# Editing a minibinder against YbeY

The target was the bacterial endoribonuclease YbeY.

Target sequence: MSDNTFSLSSTIAHYPTFPYREMKDAILGKKYELSVAFVGTARAQKLNVAYRQKTYVPNVLSFPLDDAHGEIYLCPEIAYPEAKDFNLTKDGYIAFLFIHGLLHLKGHDHGATMEALEQRYMKRFNIA

Starting binder sequence: MSLYEKFKKVIKEVSDPEDRLREARKLLREAEKNAKDNPNDKEKLKEYKEVFREFYYYVLADRV

Backbone model:
């Protein structure tokens, strides 16, 4: 409905199908403006170098541009091998990383509260 | 040295990111196996939870 508050793009051929807008709306609210991009390893690494001065390829990056506007970048190629370490399917792990990024944009840091919220939203959206 | 202490040492001291992740993953898998092999051992379960949490923090520290 309001396309001004959610955009999704991809520079890669395939990424998992989930209700990304609904997940964003549930966690950040409908008025929060989120841009999501699925990227390959080269672009993910360049972003990490440019913004965090780190040379490894990140699985997810979250950029809070202001209080109601942010960006999330996801790299399935680096993420997929990590899924079994979290006891998740490959696609489920991508959704988990997206939820993780959303919670960071909401202002949460790592800790028990964030972990509980991740489990709640994973269950709500039936992610495995 | 506990698997938790070994895990923290790997994160702190292994400089190559790919080696560091590989070693961290090995410790996570060992802690998981110990807990699964000893389901009535509360200390093995606690150790797995601690190592998993540190792995979680290490892998998912990806924001600006």
């Amino acid at each position: 409905m309001s396309d001004n508050t959610f955009s999704l793009s991809s520079t890669i051929a395939h990424y998992p199908t989930f209700p990304y807008r609904e997940m964003k709306d549930a966690i950040l609210g409908k008025k929060y403006e989120l841009s999501v991009a699925f990227v390959g390893t080269a672009r993910a690494q360049k972003l990490n170098v440019a913004y965090r001065q780190k040379t490894y390829v990140p699985n997810v990056l979250s950029f809070p541009l202001d209080d109601a506007h942010g960006e999330i970048y996801l790299c399935p190629e680096i993420a997929y091998p990590e899924a079994k370490d979290f006891n998740l399917t490959k696609d489920g792990y991508i959704a988990f990383l997206f939820i993780h990024g959303l919670l960071h944009l909401k202002g949460h840091d790592h800790g028990a509260t964030m972990e509980a919220l991740e489990q709640r939203y994973m269950k709500r959206f039936n992610i495995a | 040295m506990s698997l938790y202490e070994k895990f923290k040492k790997v994160i702190k001291e292994v400089s190559d990111p790919e080696d560091r992740l590989r070693e961290a993953r090995k410790l996570l898998r060992e802690a998981e196996k110990n807990a699964k092999d000893n389901p009535n051992d509360k200390e093995k379960l606690k150790e797995y939870k601690e190592v998993f949490r540190e792995f979680y923090y290490y892998v998912l520290a990806d924001r600006v």

All structures and binding effects described here were predicted by computation, and none was measured in a laboratory.

## Round 1: L28T and F52Y

With L28T in the binder's second helix and F52Y in its third, predicted binding was reduced. Both edits made a hydrophobic position more polar. Neither the starting design nor the variant could be placed reliably on the target, so no contact explained the drop. The starting design remained the template, the best design so far and the basis for the next edit.

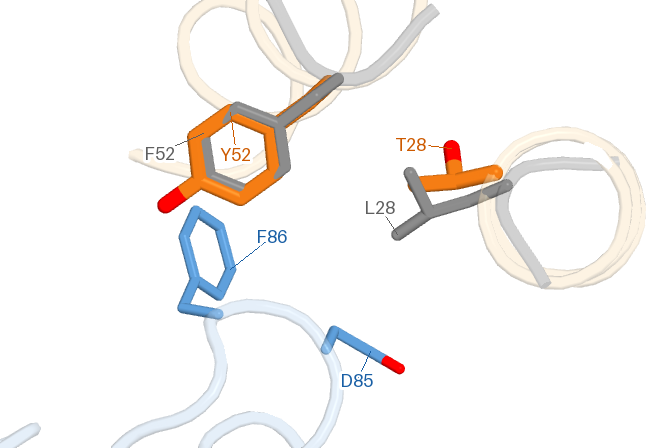
Binder edits F52Y and L28T with target D85 and F86, showing old side chains in gray, new ones in orange and target residues in blue. Only one of the repeated predictions is pictured each time, with dashes for its possible hydrogen bonds; the description keeps to bonds found in a majority of the models.

## Round 2: V64D

V64D put an acid at the binder's C-terminus and left predicted binding essentially unchanged. The binder's position was uncertain with either residue, and the edit was not kept.

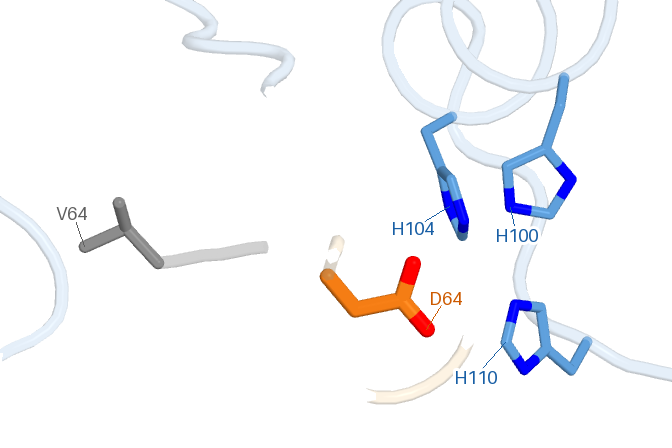
V64D with target H100, H104 and H110, the old binder laid onto the new pose.

## Round 3: R29N and F55L

The pair R29N and F55L came out behind in the prediction. It removed a positive charge from helix 2 and an aromatic ring from helix 3. Without a dependable complex, neither loss could be tied to a contact, and the template stayed.

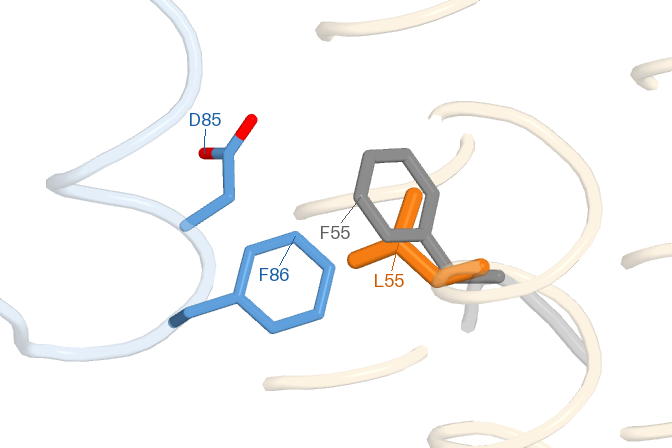
F55L with target D85 and F86.

## Round 4: R25M

Predicted affinity decreased with R25M, which replaced an arginine in helix 2 with an uncharged side chain. The result hinted that the charge mattered, although the binding mode remained unresolved. R25 was retained.

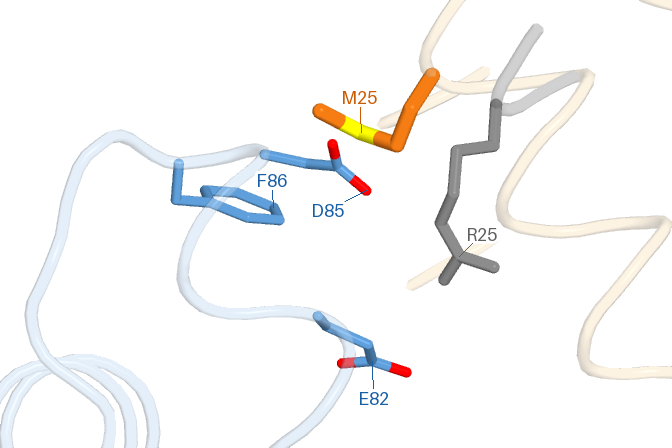
R25M with target E82, D85 and F86.

## Round 5: E32D and F55L

E32D and F55L made the design less likely to bind, by the model, and were discarded. The first shortened an acid in helix 2, and the second again removed the ring in helix 3. Both variants carrying F55L had now fallen behind, but neither tested it alone or gave a trustworthy complex.

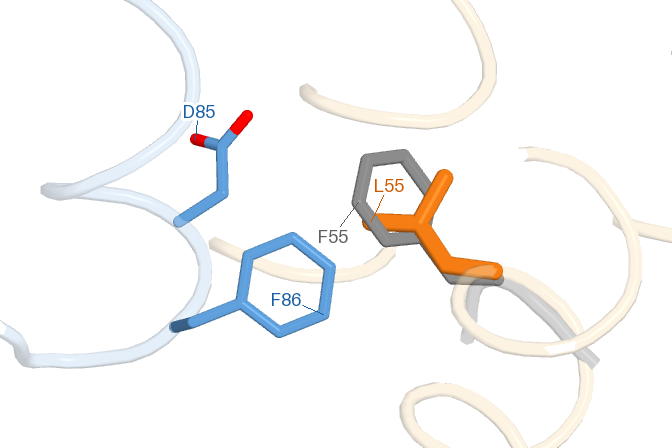
F55L with target D85 and F86.

## Round 6: V59I

V59I, in helix 3, improved predicted binding and became the template. For the first time the binder took up a well-defined position, with I59 resting against target E82 and F86. Isoleucine keeps valine's branched shape and adds one carbon, so the extra reach may have completed a hydrophobic patch around the target's F86 ring.

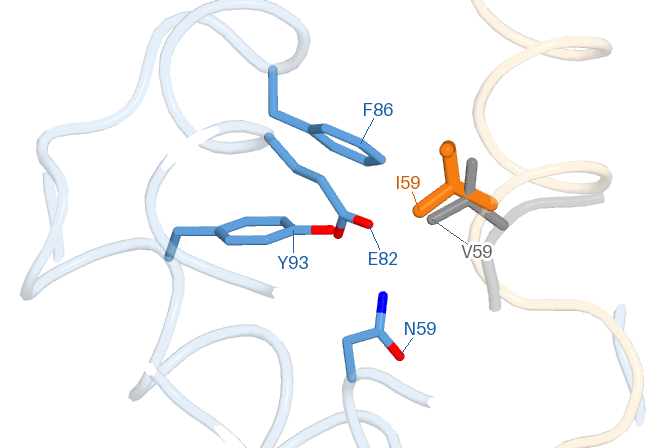
V59I with target N59, E82, F86 and Y93.

## Round 7: E32K

Reversing a charge in helix 2 with E32K made little difference to predicted affinity. Binder E32 had only grazed target N87, whereas K32 hydrogen-bonded to it. Binder L60 also gained packing against target F86, but binder R25 lost its packing against target D85. These changes may have offset one another, and the template kept E32.

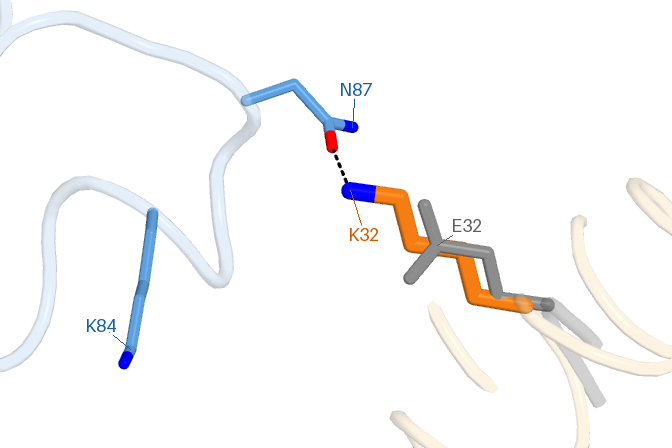
E32K with target K84 and N87.

## Round 8: F55I and Y57I

The variant with F55I and Y57I was expected to be a weaker binder and was set aside. In the template's helix 3, F55 lay against target D85 and F86, while Y57 leaned on target H110 and hydrogen-bonded to target E115. With both rings replaced, the model lost its clear placement of the binder. Isoleucine offers neither a flat face nor a hydroxyl, so either edit could have been responsible.

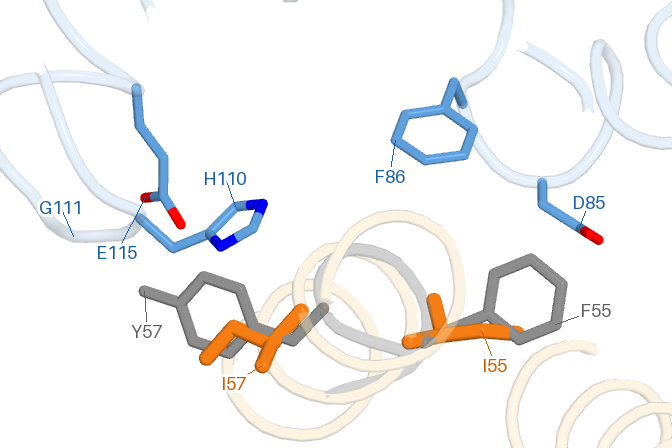
Y57I and F55I with target D85, F86, H110, G111 and E115.

## Round 9: R25M

Tried again on the template containing I59, R25M sharply reduced predicted binding. Binder R25 had lain along target D85 and formed a salt bridge with it, and the methionine variant had no reliable binding mode. Methionine is long and flexible but cannot pair with a carboxylate, which suggested that the charged tip was what counted. The edit was dropped.

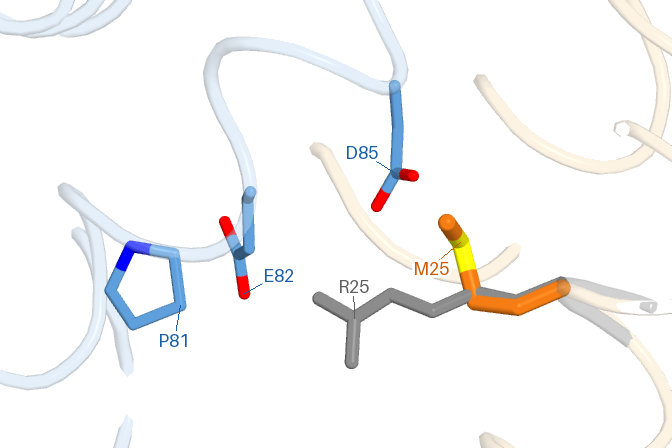
R25M with target P81, E82 and D85, the variant laid onto the earlier design's pose.

## Round 10: R25Y

R25Y came out far behind in the prediction, so the template was unchanged. The salt bridge to target D85 was no longer possible, and the complex became uncertain. Tyrosine can donate a hydrogen bond, but its neutral hydroxyl apparently could not stand in for arginine.

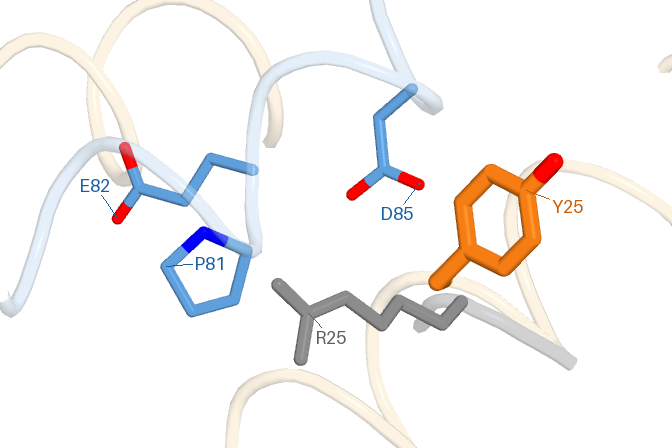
R25Y with target P81, E82 and D85.

## Round 11: R25W

With R25W, predicted affinity fell steeply, and again the binder could not be positioned with confidence. Tryptophan's broad surface did not make up for losing the pairing with target D85. Methionine, tyrosine and tryptophan differ in shape but all lack a positive charge, the simplest explanation for their shared result. R25 stayed.

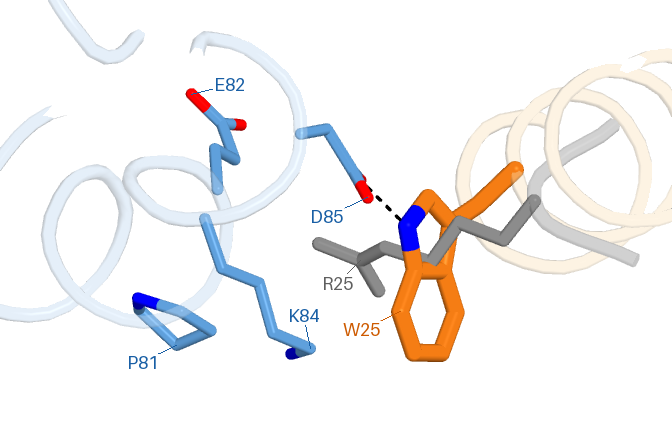
R25W with target P81, E82, K84 and D85.

## Round 12: R63Y

R63Y, in the binder's C-terminal tail, left predicted binding about where it was. R63 had brushed target R52, Y56, N59, V60, S62 and H104, while the tyrosine settled against target S62, P64 and H104. Binder E32 also gained a hydrogen bond to target N87, and binder Y56 gained packing against target H110. The added contacts did not explain the flat outcome, and the edit was not adopted.

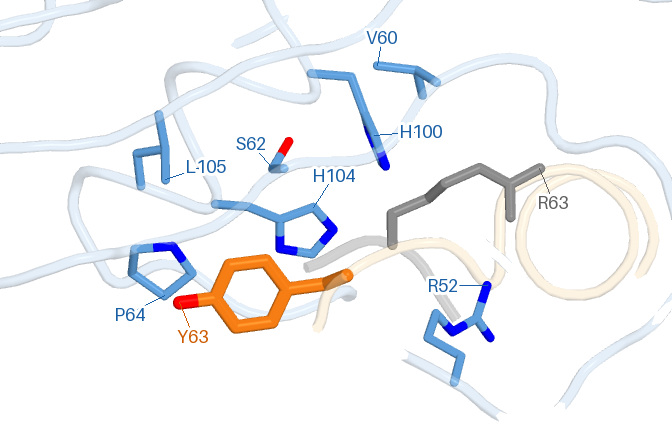
R63Y with target R52, V60, S62, P64, H100, H104 and L105.

## Round 13: Y56M

The model rated the design less likely to bind after Y56M in helix 3. Binder Y56 had nestled among target F86, F96, E115 and E118, hydrogen-bonding to E118. The methionine variant lacked a well-defined complex and was not kept. This site mixed aromatic rings with acids, and methionine probably suited only its nonpolar part.

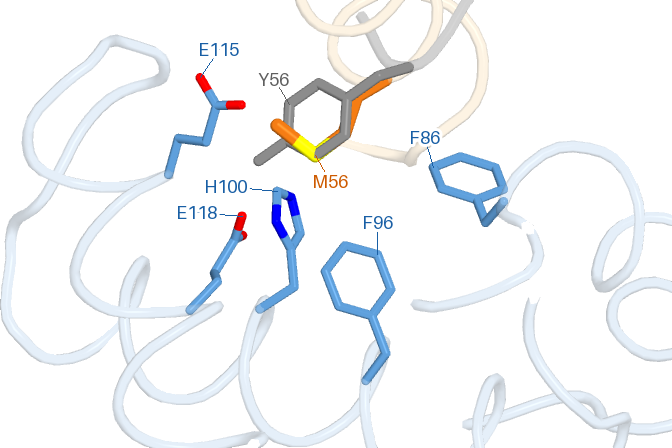
Y56M with target F86, F96, H100, E115 and E118.

## Round 14: R53Q, A61S and D62Q

Together, R53Q, A61S and D62Q produced no clear change in predicted affinity. In helix 3, the salt bridge from binder R53 to target E115 became a hydrogen bond. Binder A61 had made a backbone hydrogen bond to target Y56, whereas S61 only skimmed target H110. In the tail, position 62 switched its backbone hydrogen bond from target R52 to target Y56. This end of the binder seemed able to rearrange at little net cost, and the template stood.

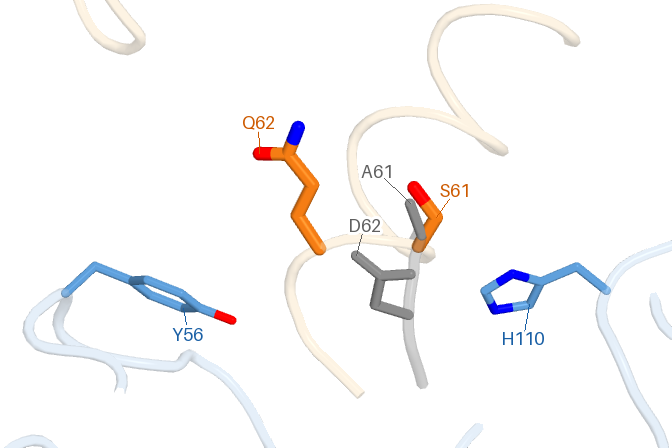
D62Q and A61S with target Y56 and H110, the old binder laid onto the new pose.

## Round 15: Y56R

Predicted affinity increased with Y56R, which was carried forward. Binder R56 gave up the tyrosine's packing against target F96 and E118 but stayed against F86 and E115, and it formed salt bridges with both E115 and E118. Binder L60 gained packing against target F86, while binder L28 lost its packing against target D85 and binder Y57 lost its hydrogen bond to target E115. The order of arginine, then tyrosine, then methionine suggested that this position rewarded engaging the target's acids, especially with a full charge.

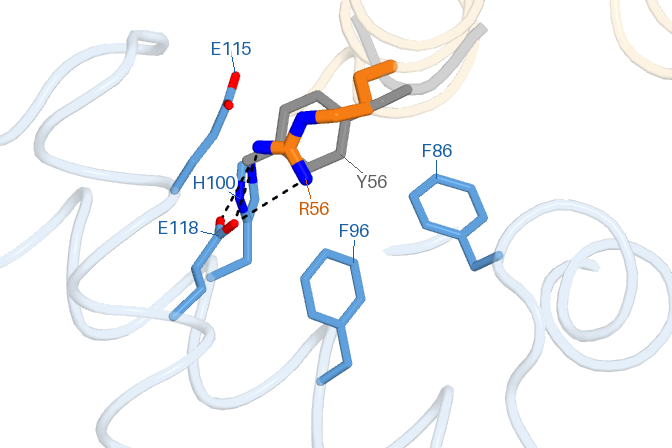
Y56R with target F86, F96, H100, E115 and E118.

## Round 16: L28N, E32K and V64D

The combination of L28N, E32K and V64D came out ahead in the prediction and became the template. Binder N28, like the leucine, scarcely reached target D85, while K32 again hydrogen-bonded to target N87. Position 64 moved its glancing contacts from target S62 and P64 to target R52 and Y56. Binder Y48 gained a hydrogen bond to target N87. Binder R63 gained a backbone hydrogen bond to target Y56, and binder I59 lost one to target N59.

Firmer bonding around target N87 may have helped. However, E32K and V64D had each been neutral alone on earlier templates, and L28N was never isolated, so no single edit could be credited.

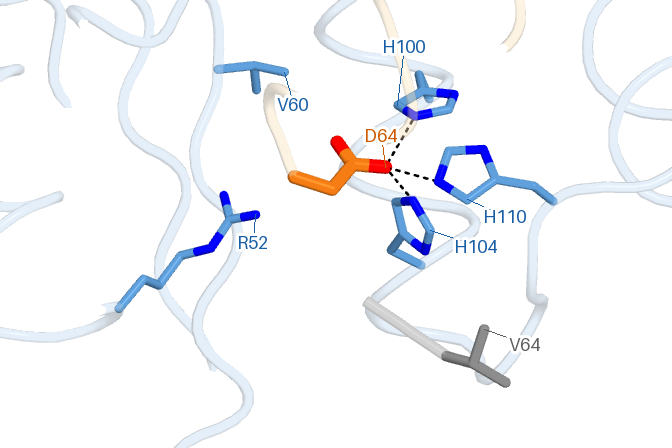
V64D with target R52, V60, H100, H104 and H110, the old binder laid onto the new pose.

## Round 17: L21Y and R53K

L21Y and R53K gave a design expected to be a stronger binder, and both were kept. In helix 2, L21 had made no lasting contact, but Y21 lay against target E82 and hydrogen-bonded to it. In helix 3, R53 had only faint contact with target E115, and K53 had no steady partner. Binder R25 gained a hydrogen bond to the backbone of target P81, while binder R63 lost its backbone bond to target Y56. The tyrosine's longer reach offered a plausible explanation, though the edits were not tested separately.

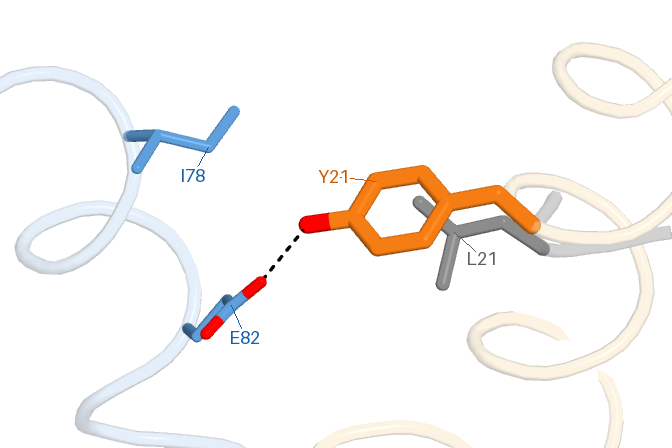
L21Y with target I78 and E82.

## Round 18: F52L, L60Q and D62P

Predicted binding was greatly reduced by F52L, L60Q and D62P, and the variant had no dependable position on the target. In helix 3, binder F52 had rested on target F86, and binder L60 had fitted against target F86, F96 and H100. Binder D62, in the tail, had only brushed target R52 and Y56. A smaller side chain at 52, a polar amide among the target's rings or proline's backbone restriction could each have contributed. None was carried forward.

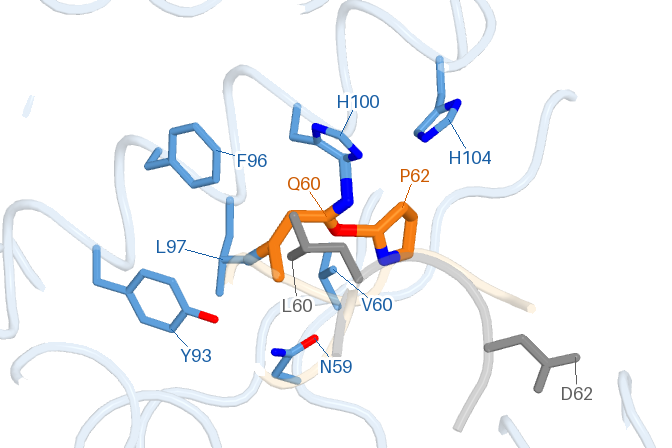
L60Q and D62P with target N59, V60, Y93, F96, L97, H100 and H104.

## The final design and what YbeY wants

The best design came from round 17 and carried L21Y, L28N, E32K, R53K, Y56R, V59I and V64D. It came out far ahead of the start in the prediction, with a confidently modelled interface.

Final binder sequence: MSLYEKFKKVIKEVSDPEDRYREARKLNREAKKNAKDNPNDKEKLKEYKEVFKEFRYYILADRD

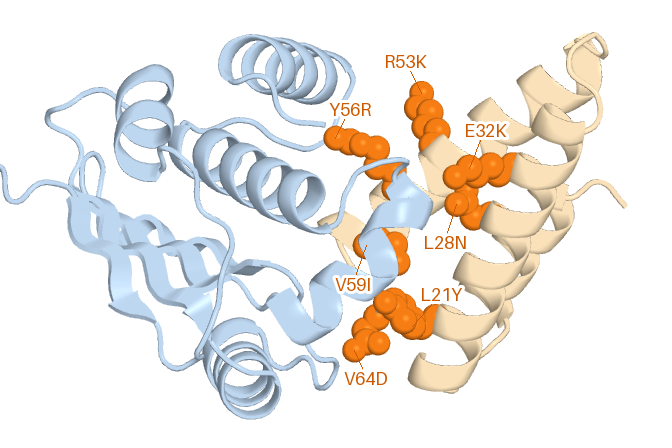
The whole final complex, with the target in pale blue, the binder in pale orange and side chains that differ from the start as orange spheres.

The predictions favored a hydrophobic center around target F86, supplied by F52, F55, I59 and L60 of binder helix 3, with L60 also reaching target F96 and H100. Isoleucine outperformed valine at 59. Support for the rings at 52 and 55 and the leucine at 60 came from their contacts and from combined edits.

Beside that center, they favored positive charges facing the target's acids. Binder R25 and R29 paired with target D85, and binder R56 paired with target E115 and E118. Single edits supported arginine at both 25 and 56.

At the rim, the favored design used hydrogen-bonding side chains: binder Y21 met target E82, binder K32 and Y48 met target N87, and K32 also reached the backbone of target K84. Binder Y57 and A61 lay against target H110. Position 53 and the tail appeared more tolerant of change.

The predictions argued against uncharged replacements at binder position 25, methionine at 56 and, less specifically, removing rings or adding polarity in the hydrophobic center.